Researcher: An aspartate on a helix of the target, a cytokinin riboside 5'-monophosphate phosphoribohydrolase from Alphaproteobacteria, faces a pair of lysines and a serine from our nanobody.

The target sequence is: MDIKSLTIYCSSSNILDKKYYKLAREIGVFLSNQRITIIYGGGKVGLMGEISRSAIETGGKVIGVIPEFLNSKEIINYEISETIIVKDMSERKKKMYQLGDAFLILPGGSGTIEEATEIISWKLLNIHRKNIIIFNYCNFWDSLIKMYDEVKDENFANKNLQNICMNVETLKQFKILFQNEQN

The starting nanobody is: QVQLVESGGGLAQAGGSLRLSCAASGRTFELYTMAWFRQPPGKEREFVAAGSASGDKTYYADSVKGRFTISRDNAKNTVYLQMNSLKPEDTAVYYCAARNSVVTKKPKSWDYWGQGTQVTVSS

This is the structural model for those sequences.
Amino acid sequence: MDIKSLTIYCSSSNILDKKYYKLAREIGVFLSNQRITIIYGGGKVGLMGEISRSAIETGGKVIGVIPEFLNSKEIINYEISETIIVKDMSERKKKMYQLGDAFLILPGGSGTIEEATEIISWKLLNIHRKNIIIFNYCNFWDSLIKMYDEVKDENFANKNLQNICMNVETLKQFKILFQNEQN
Amino acid sequence: QVQLVESGGGLAQAGGSLRLSCAASGRTFELYTMAWFRQPPGKEREFVAAGSASGDKTYYADSVKGRFTISRDNAKNTVYLQMNSLKPEDTAVYYCAARNSVVTKKPKSWDYWGQGTQVTVSS
């Protein structure tokens, strides 16, 4: 996959198992070394904060998108390359979608689920053709993936749903997606 | 897109062993969840075993648990089914399957299939 930017949807929680923060740091380092611009929600805590911080520390470019009502010193990460302020949550989601050449879904809560299902739905409707990567780390997304299998199996969607996303389980597998020249 | 070719089938005595191989063509073998299904004579295709793409989880049908072992070799783009303590009811055509998703026991949810290899277990 040869892309210039990646939009990342992930948790803002600071109380997760340490393995999730380790993964977030490693992703931030890797993407920065690939010279891929990170597009994210602009916050300084949780997995968001860990990815953005590790990317900046590695010399990478990070763009945050924050709605006006969250425009505060307690929320905004001022250490990133650029912060884009938008009017509301709808504009934030649209802007993050527009800026990313592809999408990465890391572990997260209801907001991450909403963002993931929205870009999957848009791809099913042919609004975009961008790659969607589900990072199913430690089987975190098993239930979501299985729910989409049920949707397809019960004829609430067509067969194309099964190929709409690219699933990875490990950092090694994630890195394989960015390798060139071998097939 | 991946092509799957099974081998290693044949005739075995009850209590014996066989090892099935499934060779995959394609650069991205490491991303695929791999499974074995079987179709006994006159019956529908049924789940046998699966391994996650990372190799950290394996799944088995109750009828083969403890007797069969799924494994993979990413360097050779190959998945294996070691079948020990074979029983006549293990007689079937064995199919290799692949998908870039989680494990499921539903045959219709698998994207790529091999042509199958016959296993016959005599008493």

Modeller: That is the target's Asp153, which meets CDR3. Numbering is sequential along each chain, with no antibody scheme. All structures and binding outcomes here are computed, and none has been checked by experiment. Each variant is compared with the template, the best design so far.

Researcher: Is the Lys106His variant, in CDR3, a tighter or a looser binder than the template?

Modeller: Looser, by prediction. Lys106 forms a salt bridge with the target's Asp153, whereas histidine only grazes it. Being shorter and mostly neutral, histidine probably cannot replace that charge pairing.

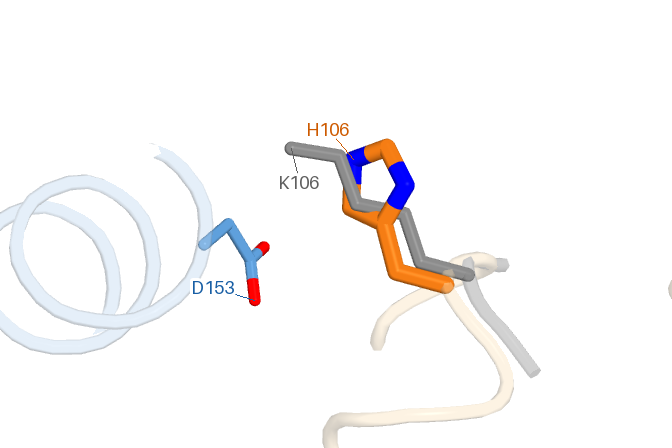
Lys106His beside Asp153, with the old side chain gray, the new one orange and target residues blue. The close-ups each come from a single predicted structure, whose polar contacts are dashed; the text follows the consensus of the predictions, so the two can differ.

Researcher: Is Lys108Phe, in the same loop, expected to keep, gain or lose binding?

Modeller: It is expected to lose binding. Lys108 rests against the target's Asp153 and hydrogen-bonds to its backbone. Phenylalanine keeps the packing but has neither a side-chain donor nor a charge, which likely suits this acidic patch poorly.

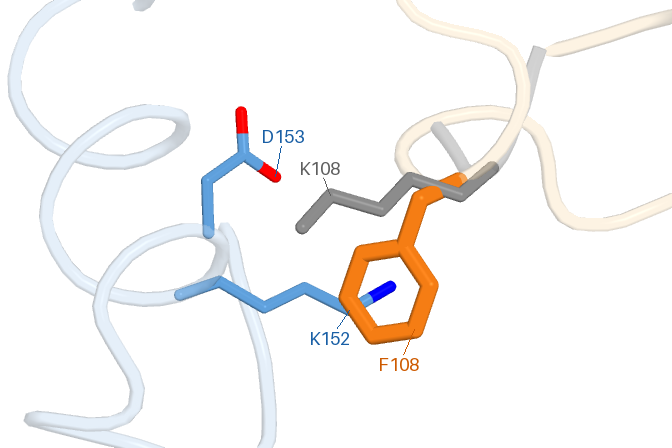
Lys108Phe with the target's Lys152 and Asp153.

Researcher: What does Ser109Leu in CDR3 do to binding?

Modeller: Improvement, as modelled, so it joins the template. Serine's hydrogen bond to the target's Asp153 gives way to leucine lying against Asp149 and Lys152. Even charged residues have carbon stems, and covering them may be worth more than a small polar contact. The binder's Lys106 also gains a salt bridge to Glu150, while its Val102 loses contact with Asp142.

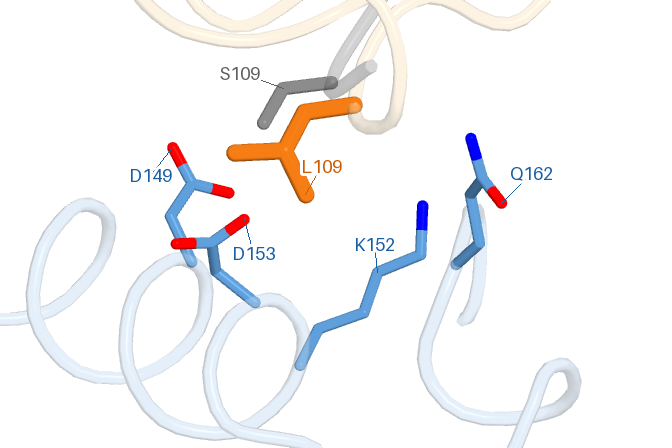
Ser109Leu among the target's Asp149, Lys152, Asp153 and Gln162.

Researcher: Does Ser54Thr, in CDR2, bind more tightly or more loosely?

Modeller: Neither; predicted affinity about matches the template, which stays. Serine hydrogen-bonds to the target's Glu169 through both backbone and side chain, while threonine only brushes Glu169, Thr170 and Gln173. Those bonds seem to count for little.

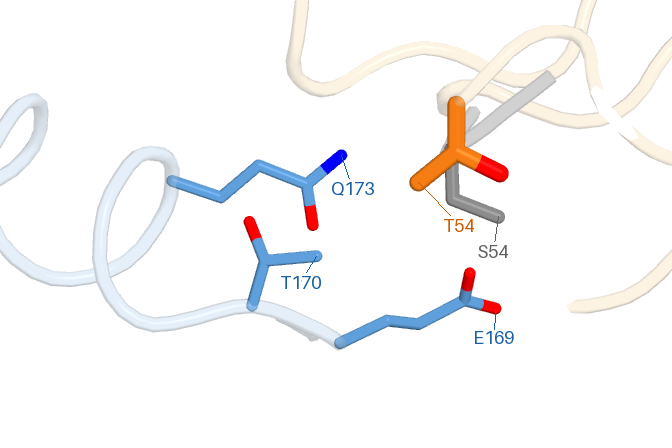
Ser54Thr near the target's Glu169, Thr170 and Gln173.

Researcher: Should Lys57Arg in CDR2, together with Val102Ile in CDR3, keep, gain or lose binding?

Modeller: The pair is predicted to gain binding, and both are carried forward. Arginine retains lysine's hydrogen bond to the target's Asn139, now also packs against it, and extends to a salt bridge with Asp142. Isoleucine sits on Ile145 and Lys146 as valine does, with a little more nonpolar surface. Either could help, and their shares cannot be separated.

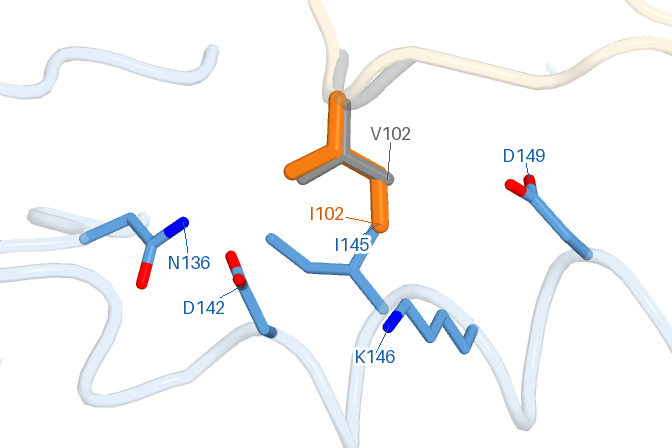
Val102Ile with the target's Asn136, Asp142, Ile145, Lys146 and Asp149.

Researcher: What is the consequence of Ser101Ala in CDR3?

Modeller: None, to judge by the prediction, and the template stands. Serine makes only glancing contact with the target's Ile145 and Asn167, and alanine does likewise, also skimming Gln162. The hydroxyl appears dispensable.

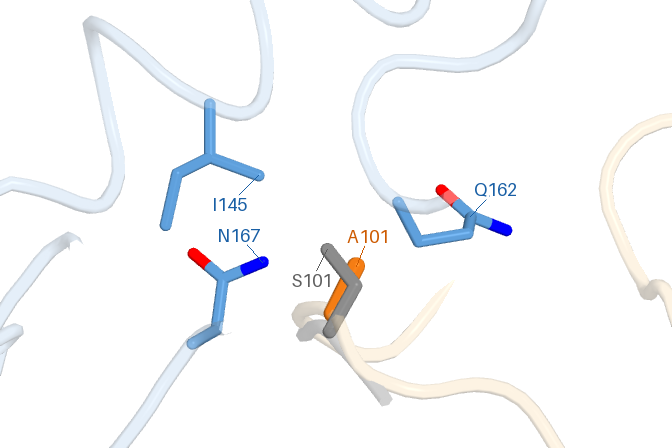
Ser101Ala near the target's Ile145, Gln162 and Asn167.

Researcher: Is Ala53Gly, in CDR2, tighter or looser?

Modeller: Neither, with about the same computed affinity. Alanine lies at the fringe of the target's Glu169 and Gln173, and glycine just reaches Gln173. The neighbouring Ser54 loses its backbone bond and packing with Glu169, while the binder's Arg27 picks up contact with Glu181. Alanine stays.

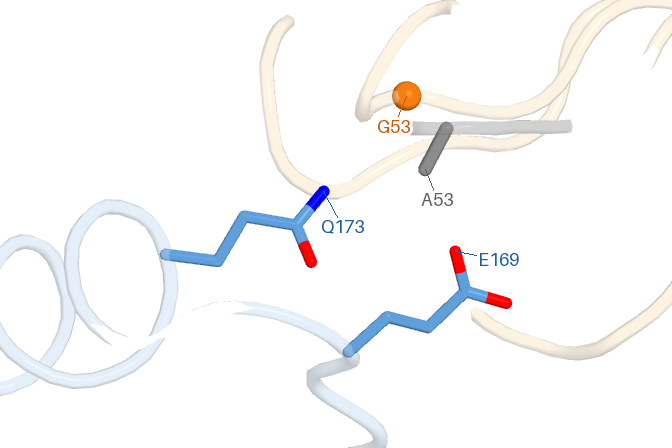
Ala53Gly near the target's Glu169 and Gln173.

Researcher: Would Arg99Asn in CDR3 keep, gain or lose binding?

Modeller: It is predicted to lose binding. Arg99 makes a salt bridge with the target's Asp149, whereas the short, neutral asparagine merely brushes Gln162. No other contact changes, which points to the missing charge pair as the cause.

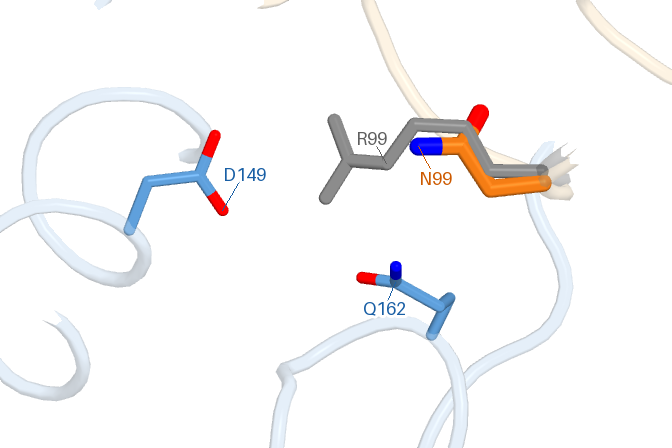
Arg99Asn with the target's Asp149 and Gln162.

Researcher: How would you sum up Arg27Tyr in CDR1 combined with Ala53Pro in CDR2?

Modeller: A predicted decline. Neither arginine nor tyrosine at 27 holds a lasting contact, and proline is as marginal to the target's Glu169 and Gln173 as alanine. Elsewhere, the binder's Glu30 loses its backbone bond to Gln173, and Ser54 its hydrogen bonds to Glu169. The loops may shift, but neither mutation can be blamed alone.

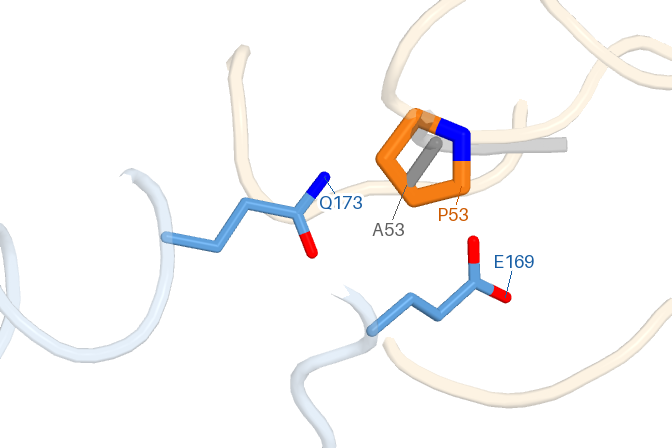
Ala53Pro near the target's Glu169 and Gln173.

Researcher: Is the variant with Glu30Leu in CDR1 and Leu109Tyr in CDR3 tighter or looser?

Modeller: Far looser, as modelled. Leu30 preserves glutamate's backbone bond to the target's Gln173 and its packing on Ile176. Tyr109 keeps leucine's contacts and adds hydrogen bonds to Asp153 and the Asp149 backbone. However, the binder's Lys108 loses its backbone-directed bond and packing at Asp153, Lys106 loses its bridge to Glu150, and Asp56 comes near the like-charged Glu169. The bulky ring may displace the lysines, though Glu30Leu could also contribute.

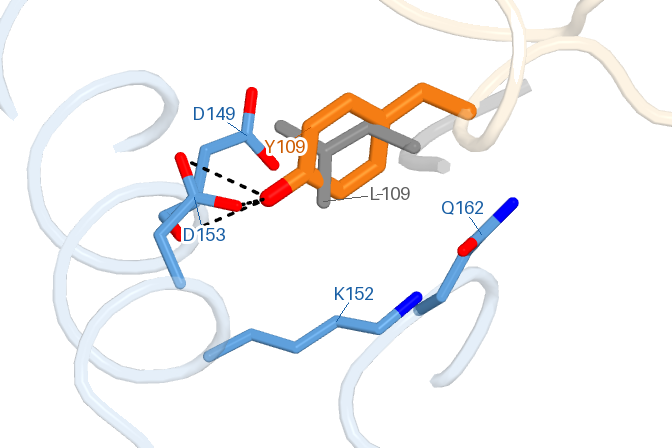
Leu109Tyr among the target's Asp149, Lys152, Asp153 and Gln162.

Researcher: Is Ser52Met, in CDR2, expected to keep, gain or lose binding?

Modeller: It is expected to keep it, so the template is unchanged. Both residues scarcely reach the target's Glu169, and methionine's extra length brings no good partner for a carboxylate. The binder's Ser54 loses its backbone bond to Glu169 and Asp111 its bond to Asn163, without evident cost.

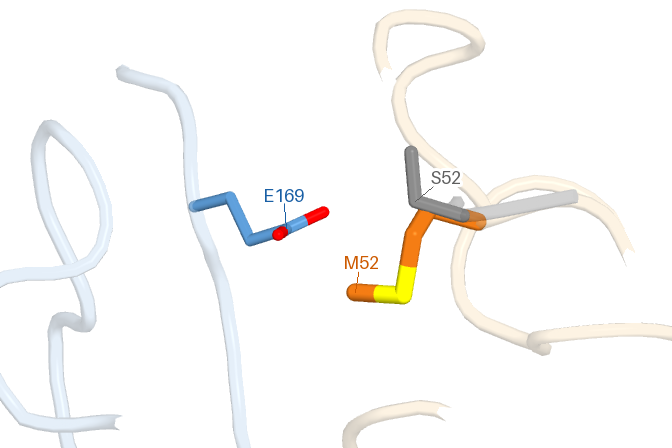
Ser52Met beside the target's Glu169.

Researcher: A verdict on Leu109Ser, which restores the starting residue?

Modeller: Decline, by prediction. Serine regains its hydrogen bond to the target's Asp153 but gives up the packing on Asp149 and Lys152 and the backbone bond to Gln162. The binder's Lys108 also loses a salt bridge to Asp153, and Lys106 its packing there. This suggests that leucine both covers the helix and helps seat its neighbours.

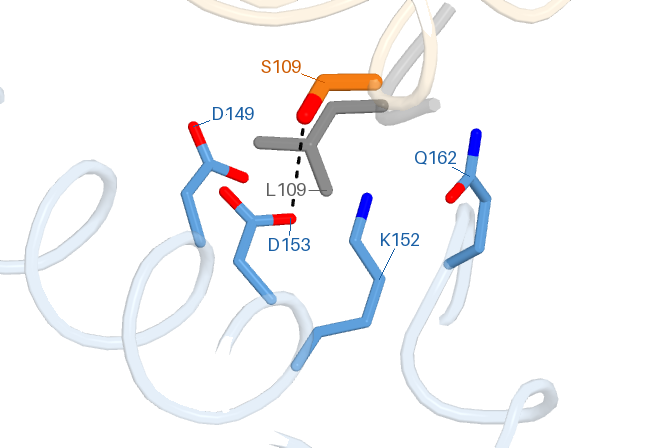
Leu109Ser among the target's Asp149, Lys152, Asp153 and Gln162.

Researcher: Does Ala53Val make a tighter or a looser binder?

Modeller: Neither; modelled affinity is about level, and alanine remains. Valine likewise only skims the target's Glu169 and Gln173. The binder's Ser54 loses its bonds and packing with Glu169, again suggesting that they matter little. Their loss alone therefore hardly explains the decline of the Arg27Tyr and Ala53Pro pair.

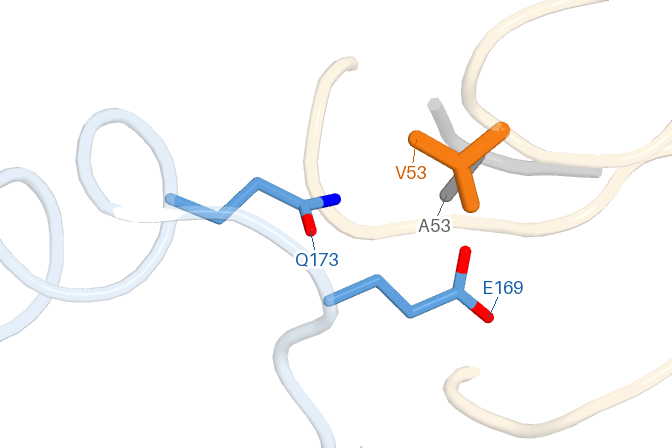
Ala53Val near the target's Glu169 and Gln173.

Researcher: Should Ser101Gly keep, gain or lose binding?

Modeller: It is predicted to keep it, and serine stays. Glycine drops the faint contact with the target's Ile145 and retains the one with Asn167, while the binder's Asp56 approaches Glu169. With serine, alanine and glycine all alike, this side chain seems to contribute little.

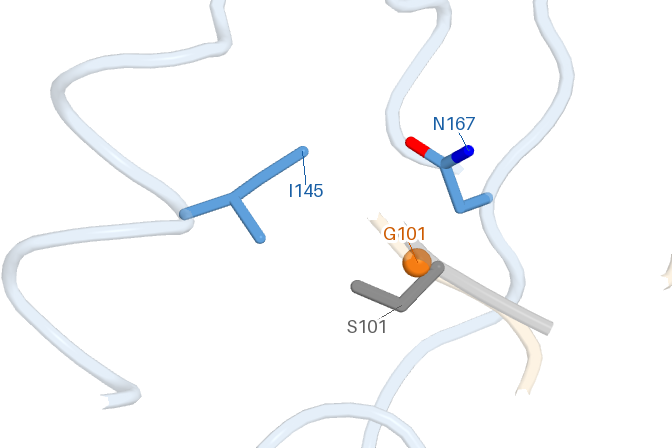
Ser101Gly near the target's Ile145 and Asn167.

Researcher: What is the effect of Leu109Arg?

Modeller: None, by computation, so leucine stays. Arginine keeps the packing on the target's Asp149 and the backbone bond to Gln162, leaves Lys152, and forms salt bridges with Asp149 and Asp153. Meanwhile, the binder's Lys106 and Lys108 each lose some contact with Asp153. The new charge may largely compete for aspartates that already have partners.

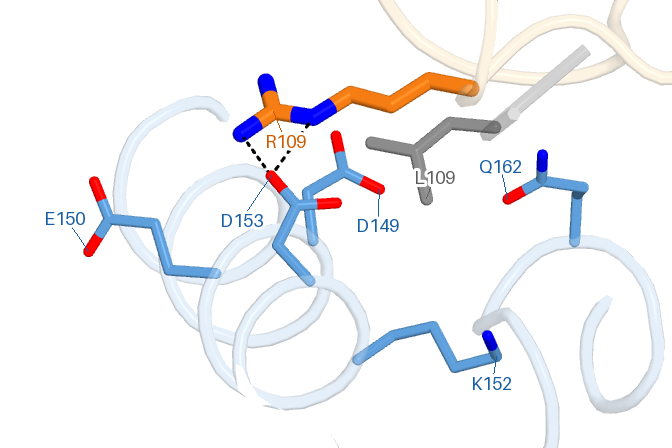
Leu109Arg among the target's Asp149, Glu150, Lys152, Asp153 and Gln162.

Researcher: Is Leu109Pro tighter or looser?

Modeller: Much looser, in the prediction. The backbone bond to the target's Gln162 survives, but the packing on Asp149 and Lys152 disappears. The binder's Lys106 stops packing on Asp153, and Asp111 loses its bond to Asn163. Proline offers neither leucine's reach nor serine's hydroxyl, and its rigid ring may also strain the loop.

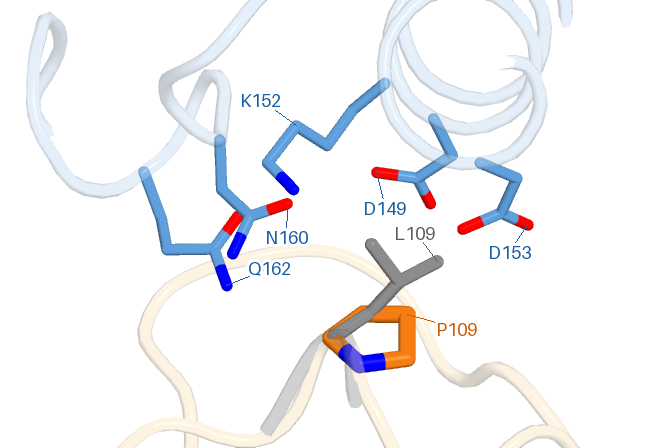
Leu109Pro with the target's Asp149, Lys152, Asp153, Asn160 and Gln162.

Researcher: Is Ser52His expected to keep, gain or lose binding?

Modeller: It is expected to gain binding, and it becomes the template. Where serine hardly reaches the target's Glu169, histidine packs against it and forms a hydrogen bond. That apparently outweighs the binder's Ser54 losing its backbone bond and packing there, and Asp56 drawing close to the same glutamate. Since methionine brings no gain, reach combined with a donor is probably what counts.

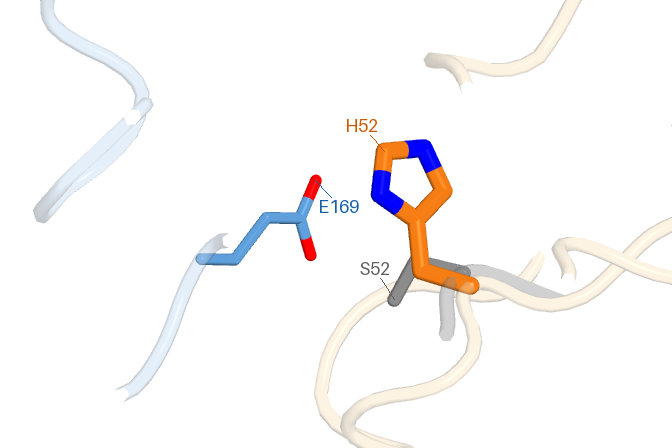
Ser52His beside the target's Glu169.

Researcher: Which design is best overall?

Modeller: The one carrying Ser52His, Lys57Arg, Val102Ile and Ser109Leu. It is predicted to bind far better than the starting nanobody, with a confidently modelled interface.

Its sequence is: QVQLVESGGGLAQAGGSLRLSCAASGRTFELYTMAWFRQPPGKEREFVAAGHASGDRTYYADSVKGRFTISRDNAKNTVYLQMNSLKPEDTAVYYCAARNSIVTKKPKLWDYWGQGTQVTVSS

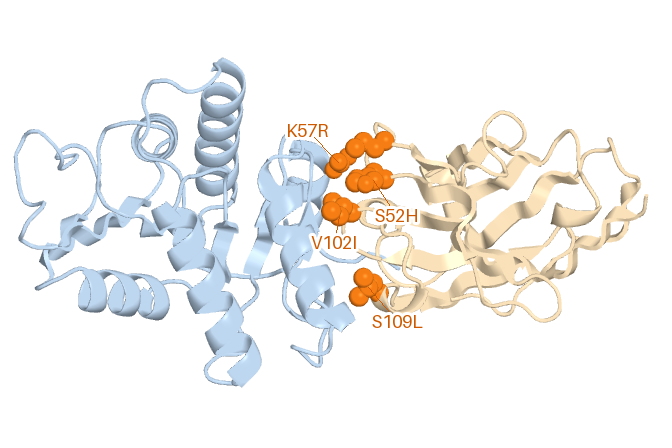
The final complex, with the target pale blue, the binder pale orange and side chains that differ from the start as orange spheres.

Researcher: What does this target want from a binder?

Modeller: The predictions favor long, positive CDR3 side chains facing its acidic helix: Arg99 for the target's Asp149, and Lys106 and Lys108 for Asp153. At binder position 109 they favor a side chain long enough to lie against Asp149, with leucine also covering Lys152 and arginine doing about as well.

In CDR2 they favor a donor that reaches the target's Glu169, as His52 does. Arg57, which meets Asn139, Asp142 and Glu169, and the nonpolar Ile102, on Asp142, Ile145 and Lys146, are supported only as a pair. The binder's Leu31 against Gln173, Ile176 and Leu177, Asn100 against Asn167, and Asp111 bonding to Asn160, Gln162 and Asn163 round out the interface, though none is varied here. Positions 53, 54 and 101 tolerate the small substitutions tried.

The predictions argue against removing the positive charges at 99, 106 or 108, against serine and especially proline at 109, and against the Arg27Tyr with Ala53Pro and Glu30Leu with Leu109Tyr combinations. They also suggest that new polar contacts offer little when neighbouring residues give up their own.